The surface that the binder covered consisted of a short helix, with exposed hydrophobic side chains, and a neighbouring loop rich in charged residues. It belonged to a Mut7-C RNAse domain-containing protein from unclassified Candidatus Omnitrophota, and the binder was an 80-residue minibinder.

Target sequence: MVKFILTKELGRLARWLRILGFDTYYYTSDNMGTLIIYALRENRVIVTRRKRVDDMKVVVVETNDVRSQIRELVEKLKLKIDESLMFSRCVICNEPLEKVDKEEIRGKVPEYVYISQQEFYRCSSCQRLYWQGSHWGNVKEILKKVLAGNVYS

Starting binder: MLSPEEAQRRRRANARESFELLRELFPESERRRVARIAVKANRQLGGSPEAVRDQAEVFEEMLEELRTGRPSPSALAARR

Predicted structure:
């Protein structure tokens, strides 16, 4: 599965790529040498608004909105979007989510969520909790529109 | 805002930081190759001629330090 490293101006794109299930390193430092070293070691595609780079996998995104940028990535990289991997990563930490026992999260979510939901997930790094019917519903509809408009999805 | 000297010290500090990561993540047999690729990529990503030159100098100095086991006078001065 493709792994990404994004330059700091692409923070929104990084979050959406994580929603799509891609391992996405959002690099916010000005030290581009370090970005390059991470990209080489971890086999990450560099995504940036800057110039193409020889000997490395780089996608230069030319549009300003995230939906168009996702289309650029899908087209230029021939990405296959695996719907089973959507919402499997913490959008903040980029860590894979872990399924947790419902009893372990008693009192940590609103009571109506606890009663109505059966499956809960947690980021081991930041401890953020996720469940179906959190804020992911609207995002899922937007992504379906983007993916349905692309032969490569 | 920064004097030329302060700007160069910052560029060289950044290069040392990235080399330490390169050293940590790549075996000795790969480090020179990866260093060359990284310098080329920095230029192509829009690194200034000064930044690319300083990076190349730091990388070469630190590769030599690893080979000999001794810090260079230039490397010691650059850590200030």
């Amino acid at each position: 599965m493709v792994k990404f490293i994004l330059t700091k101006e692409l923070g929104r794109l990084a979050r959406w790529l994580r929603i799509l299930g891609f391992d996405t390193y959002y690099y916010t430092s000005d030290n581009m040498g370090t970005l390059i070293i991470y990209a080489l070691r971890e086999n990450r595609v560099i995504v940036t608004r800057r110039k193409r780079v020889d000997d490395m996998k780089v996608v230069v995104v030319e549009t300003n909105d995230v939906r168009s940028q996702i289309r650029e990535l899908v087209e230029k990289l021939k990405l296959k979007i695996d719907e089973s991997l959507m919402f499997s990563r913490c959008v903040i930490c980029n860590e894979p989510l872990e399924k947790v026992d419902k009893e372990e999260i008693r009192g940590k979510v609103p009571e109506y969520v606890y009663i109505s939901q059966q499956e809960f997930y947690r980021c081991s790094s930041c401890q953020r909790l996720y469940w179906q019917g959190s804020h992911w519903g609207n995002v899922k509809e937007i992504l379906k529109k983007v993916l349905a408009g692309n032969v490569y999805s | 805002m920064l004097s030329p000297e302060e700007a160069q010290r910052r560029r060289r500090a950044n290069a040392r930081e990235s080399f330490e990561l390169l050293r940590e993540l790549f075996p000795e047999s790969e480090r020179r190759r990866v260093a060359r690729i990284a310098v080329k990529a920095n230029r192509q990503l829009g690194g200034s001629p000064e930044a690319v030159r300083d990076q190349a100098e730091v990388f070469e100095e630190m590769l030599e330090e690893l080979r000999t086991g001794r810090p260079s006078p230039s490397a010691l001065a650059a850590r200030r």

At the start, the binder's first helix and the loop after it followed the target from N31 to R41. Its second helix lay against target I36 and L40 and reached the loop around V53. All structures and outcomes here were computed predictions, judged at the interface, and none was measured.

The first step, A41→S, changed a second-helix alanine resting on target I36. Predicted affinity was about the same, and the swap was set aside. Serine kept the contact, suggesting room for a small hydroxyl.

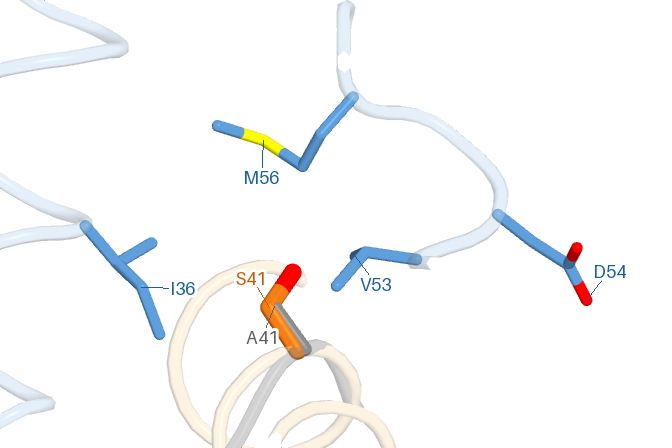
Binder A41→S near target I36, V53 and M56, with the old side chain gray, the new one orange and target residues blue. In every panel, a dashed line is a polar contact in that particular model; the description keeps to bonds found in a majority of the models.

In L21→F + K40→N, the binder's leucine had touched target I37 and Y38, and its lysine had formed a salt bridge with target D55. The pair finished level in the prediction and was not kept. F21 lay against target T34 and Y38, N40 only grazed D55, and binder S18 gained hydrogen bonds to target N31 and T34. Gains and losses may have cancelled.

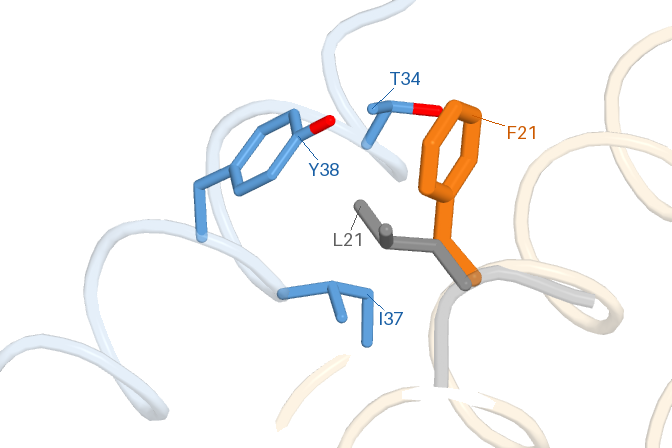
Binder L21→F beside target T34, I37 and Y38.

F26→Y added a hydroxyl to the binder loop residue covering target L40 and R41. Predicted affinity hardly moved, so phenylalanine stayed. Tyrosine still touched R41 and exchanged the L40 contact for a hydrogen bond to the R41 backbone, apparently an even trade.

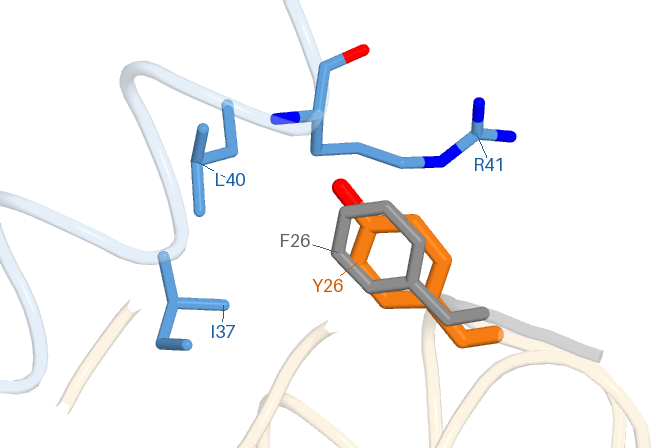
Binder F26→Y with target I37, L40 and R41.

A38→F enlarged a second-helix residue that only brushed target I36 and I37. Predicted affinity fell sharply, and the swap was rejected. The binder could no longer be placed reliably, perhaps because the ring did not fit between the helices.

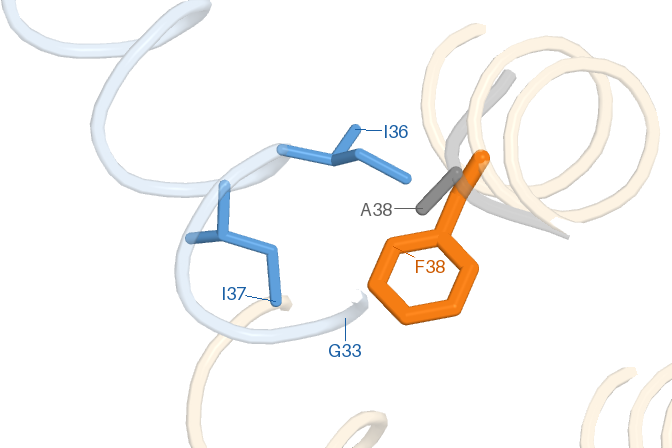
Binder A38→F facing target G33, I36 and I37.

On the first helix, S18→Y replaced a serine lying against target G33 and T34. It came out behind in the prediction and was dropped. Tyrosine hydrogen-bonded to the G33 backbone and reached target I37, but binder N14 lost its hold on target N31, as though the ring had displaced the helix.

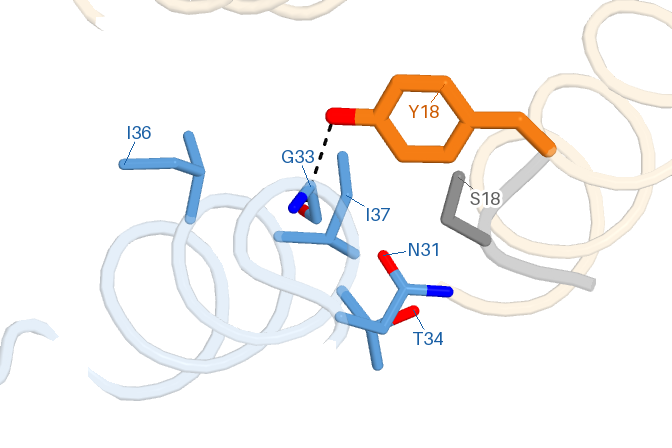
Binder S18→Y among target N31, G33, T34 and I37.

F26→G removed the binder ring that rested on target L40 and R41. Predicted affinity was lower, and the starting design stood. Glycine made no lasting contact, and neighbouring binder L25 also let go of R41, suggesting that the ring anchored this end of the interface.

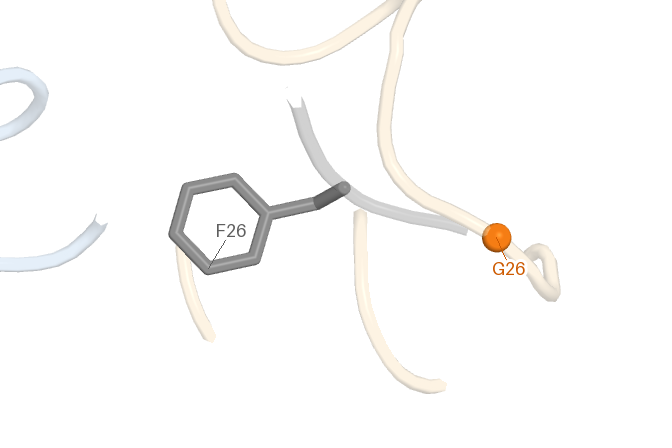
Binder F26→G, with the old binder laid onto the new pose.

I37→K put a charge on the binder's second helix, where isoleucine had touched target L40. With predicted affinity essentially unchanged, it was not adopted. Lysine kept the L40 contact and reached target D55, its long hydrocarbon stem probably standing in for isoleucine.

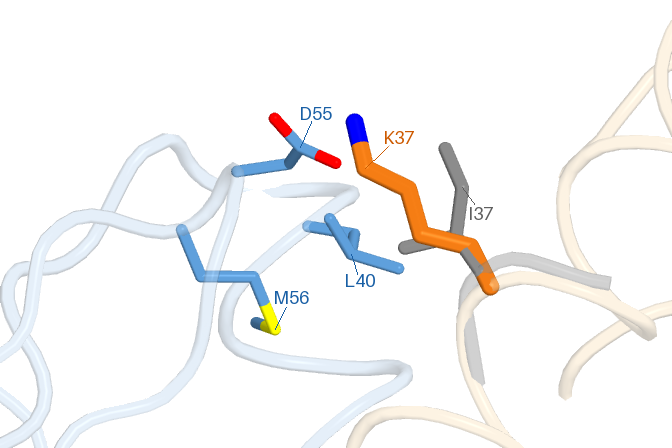
Binder I37→K near target L40, D55 and M56.

N14→H altered a first-helix residue that met target N31 through packing and a backbone hydrogen bond. The prediction was a near tie, and asparagine remained. Histidine preserved those interactions and also touched target D30. A bond made by the backbone plausibly depended little on the side chain.

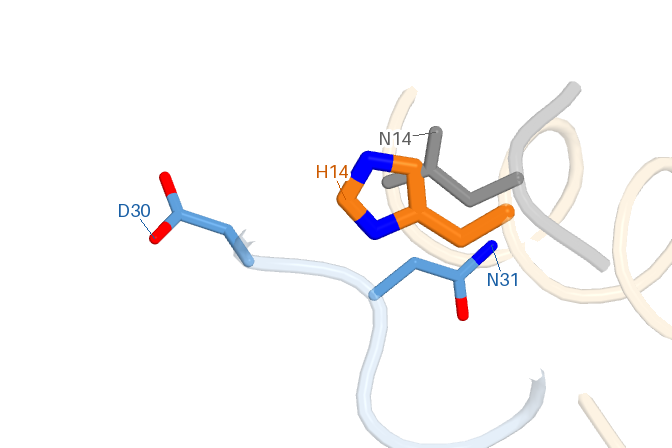
Binder N14→H beside target D30 and N31.

L25→G stripped the side chain from the end of the first helix, where leucine lay on target R41 and bonded to it through the backbone. Predicted affinity rose, making this the best design so far. Glycine scarcely met R41, but binder L21 now touched the arginine and took up a backbone hydrogen bond to it. Removing bulk may have let R41 settle closer to the helix.

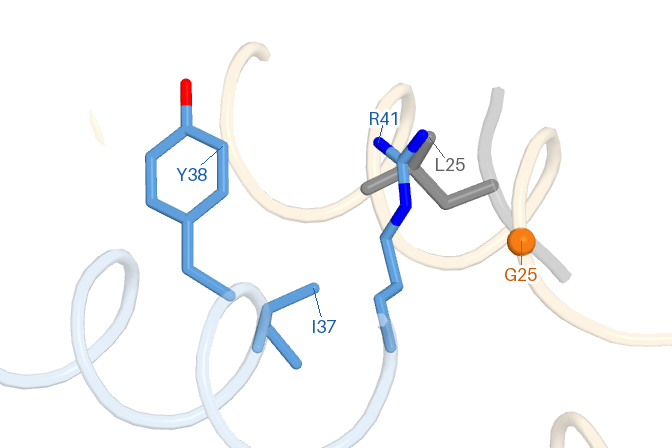
Binder L25→G with target I37, Y38 and R41.

On that design came S18→T + Q44→I. Binder S18 now only skimmed the target helix, while Q44 lay on target V53 and D54 and hydrogen-bonded to the latter. Predicted affinity held steady, and neither swap was retained. T18 bonded to target T34 and touched target I37, while I44 rested on target K51 and V53. New contacts may have offset the lost bonds to D54.

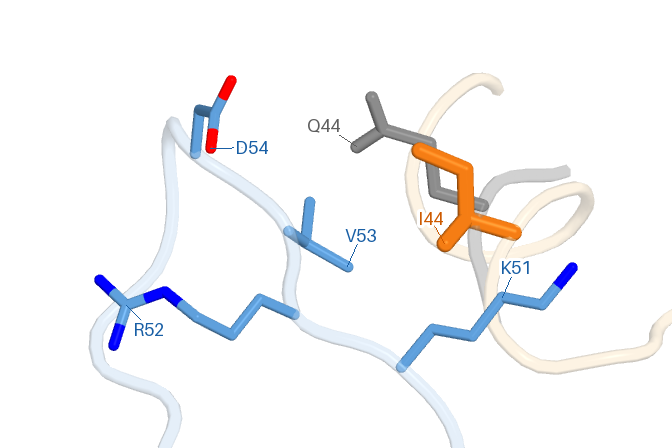
Binder Q44→I against target K51, R52, V53 and D54.

N42→T changed a second-helix residue touching target G33. It came out ahead in the prediction and joined G25 in the best design so far. Threonine itself made only glancing contact, but binder E17 and S18 gained hydrogen bonds to target N31. The benefit was probably indirect, with a shorter side chain letting the first helix seat better.

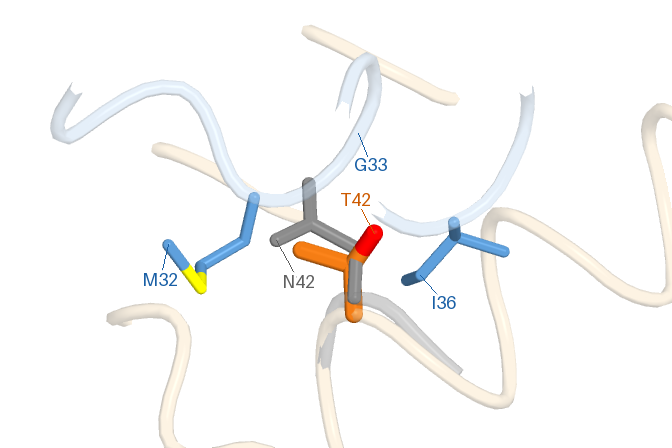
Binder N42→T near target M32, G33 and I36.

R31→A + G47→V changed a residue in the binder's second helix and one in the following loop, neither in steady contact with the target. Predicted affinity was higher, and both were carried forward. A31 stayed clear of the target, V47 lay against target M32, and binder L45 regained a backbone hydrogen bond to target R50. Covering the methionine was a plausible cause, although neither swap was tested alone.

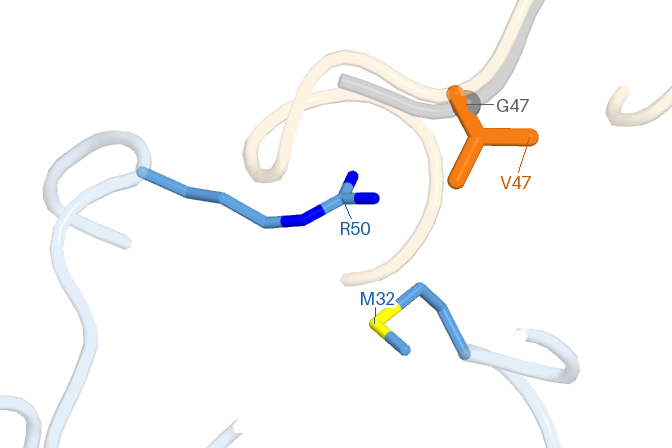
Binder G47→V with target M32 and R50.

A41→Y + L45→Q replaced binder residues that shared target I36, with L45 also touching target M32 and V53 and bonding to R50. The pair came out far behind in the prediction and was discarded. Y41 spread across M32, I36 and V53, Q45 left I36 and V53 and bonded to the backbone of target K51, and binder N14 and E17 lost target N31. Crowding, the loss of a hydrophobic side chain, or both could have been responsible.

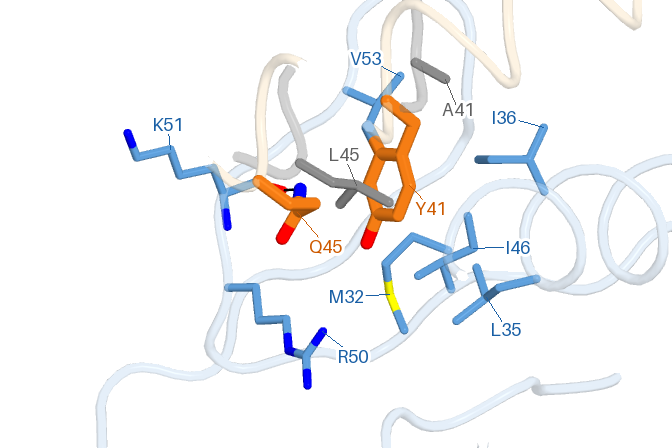
Binder A41→Y + L45→Q among target M32, I36, R50, K51 and V53.

L22→D + L45→Y exchanged the binder leucine on target I37 and the one on target M32, I36 and V53. Predicted affinity fell steeply, so both leucines stayed. No dependable binding arrangement emerged. A charge against I37 or an oversized ring might each have done harm, but the step could not separate them.

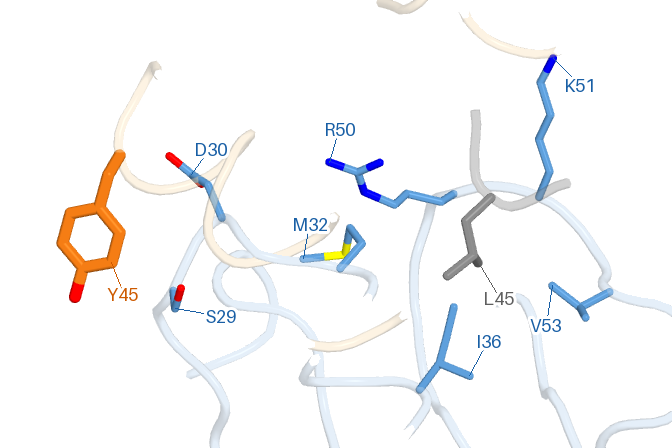
Binder L45→Y near target M32, I36, R50 and V53, with the variant laid onto the earlier design's pose.

G25→Q restored a side chain where the binder's glycine hardly reached target R41. The result was lower predicted affinity, and glycine was kept. Glutamine touched and hydrogen-bonded to R41, but the arginine lost its backbone bond with binder L21 and its salt bridge with binder E24. Like leucine earlier, it seemed to compete with a better arrangement.

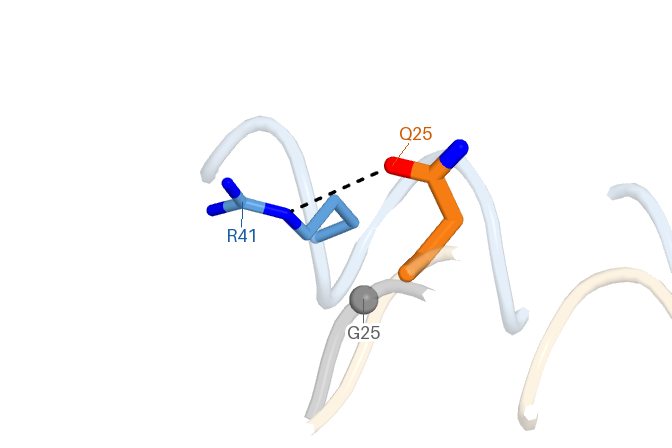
Binder G25→Q beside target R41.

A41→M lengthened the small binder side chain on target I36. Predicted affinity was much lower, and the swap was rejected. Methionine still touched I36, but binder K40 lost its salt bridge to target D55, and Q44 its bond to the target D54 backbone. The extra bulk probably pushed the helix away from the loop.

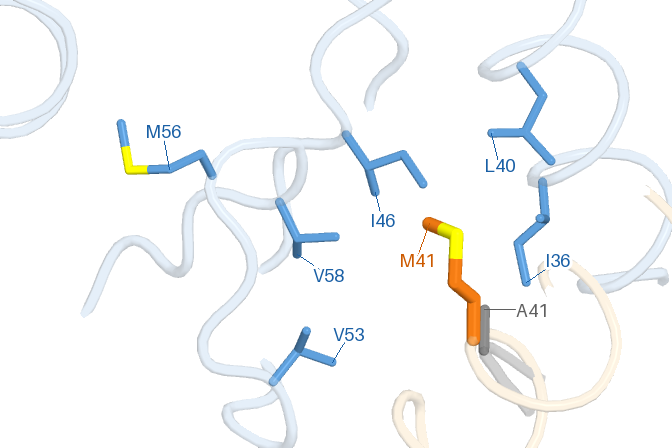
Binder A41→M among target I36, L40, V53 and M56.

Q44→F replaced the binder glutamine that lay on target V53 and hydrogen-bonded to D54. This variant came out behind in the prediction and was not kept. The ring rested on target K51 and V53, as isoleucine had, and could not supply the bonds to D54. Here there was no accompanying swap that might have compensated.

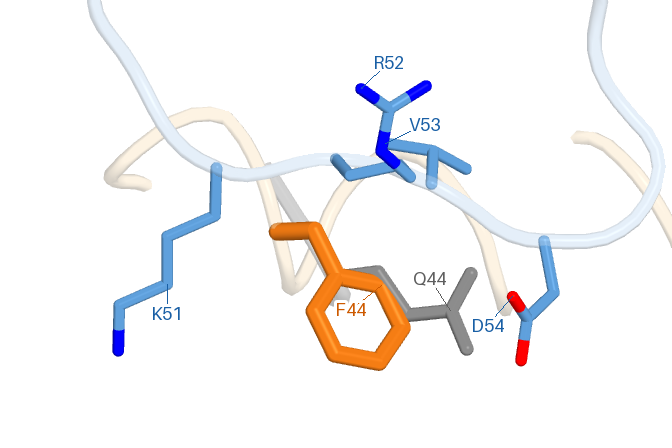
Binder Q44→F against target K51, R52, V53 and D54.

S18→W changed a binder serine that by now sat on target G33 and hydrogen-bonded to N31 and T34. Predicted affinity fell a long way, and serine stayed. Tryptophan kept a bond to T34 and reached target I37, but binder N14 and E17 parted from N31. As with tyrosine, a large ring appeared to pry the first helix loose.

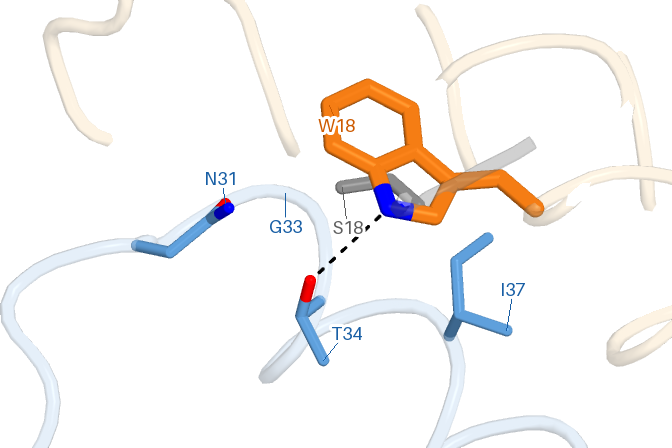
Binder S18→W among target N31, G33, T34 and I37.

The best design overall carried L25→G + R31→A + N42→T + G47→V. Its predicted affinity was far higher than that of the starting binder, and its interface was modelled with confidence.

Final binder: MLSPEEAQRRRRANARESFELLREGFPESEARRVARIAVKATRQLGVSPEAVRDQAEVFEEMLEELRTGRPSPSALAARR

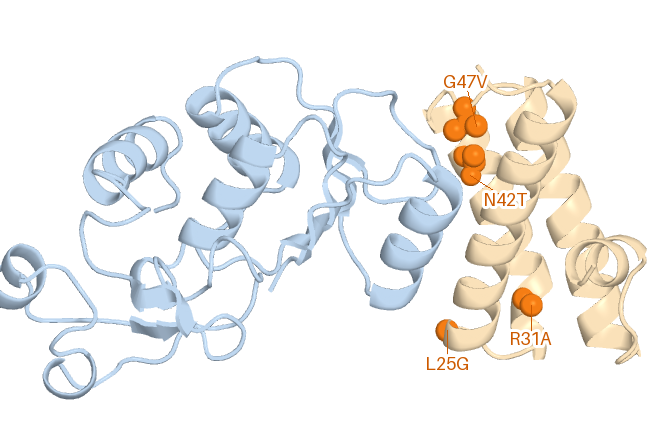
The whole final complex, with the target pale blue, the binder pale orange and the side chains that differ from the start as orange spheres.

On this target, the predictions favored hydrophobic cover over the exposed helix. Binder L21 lay on target T34 and Y38, L22 on target I37, an aromatic ring at position 26 on R41, L45 across M32, I36 and V53, and V47 on M32. Polar partners lined the edges: binder N14, E17 and S18 at target N31, E24 at R41, Q44 at D54, and K40 at D55, although K40 and Q44 could each be replaced without net loss in a paired swap.

The predictions also favored small side chains at binder positions 18, 38 and 41, threonine at 42, and glycine at 25, which left target R41 free to meet binder L21 and E24. They disfavored bulk at 18, 38 and 41, removal of the ring at 26, phenylalanine at 44, and the paired swaps that replaced L45. A new local contact tended to be a poor bargain in the models when it cost hydrogen bonds elsewhere along the interface.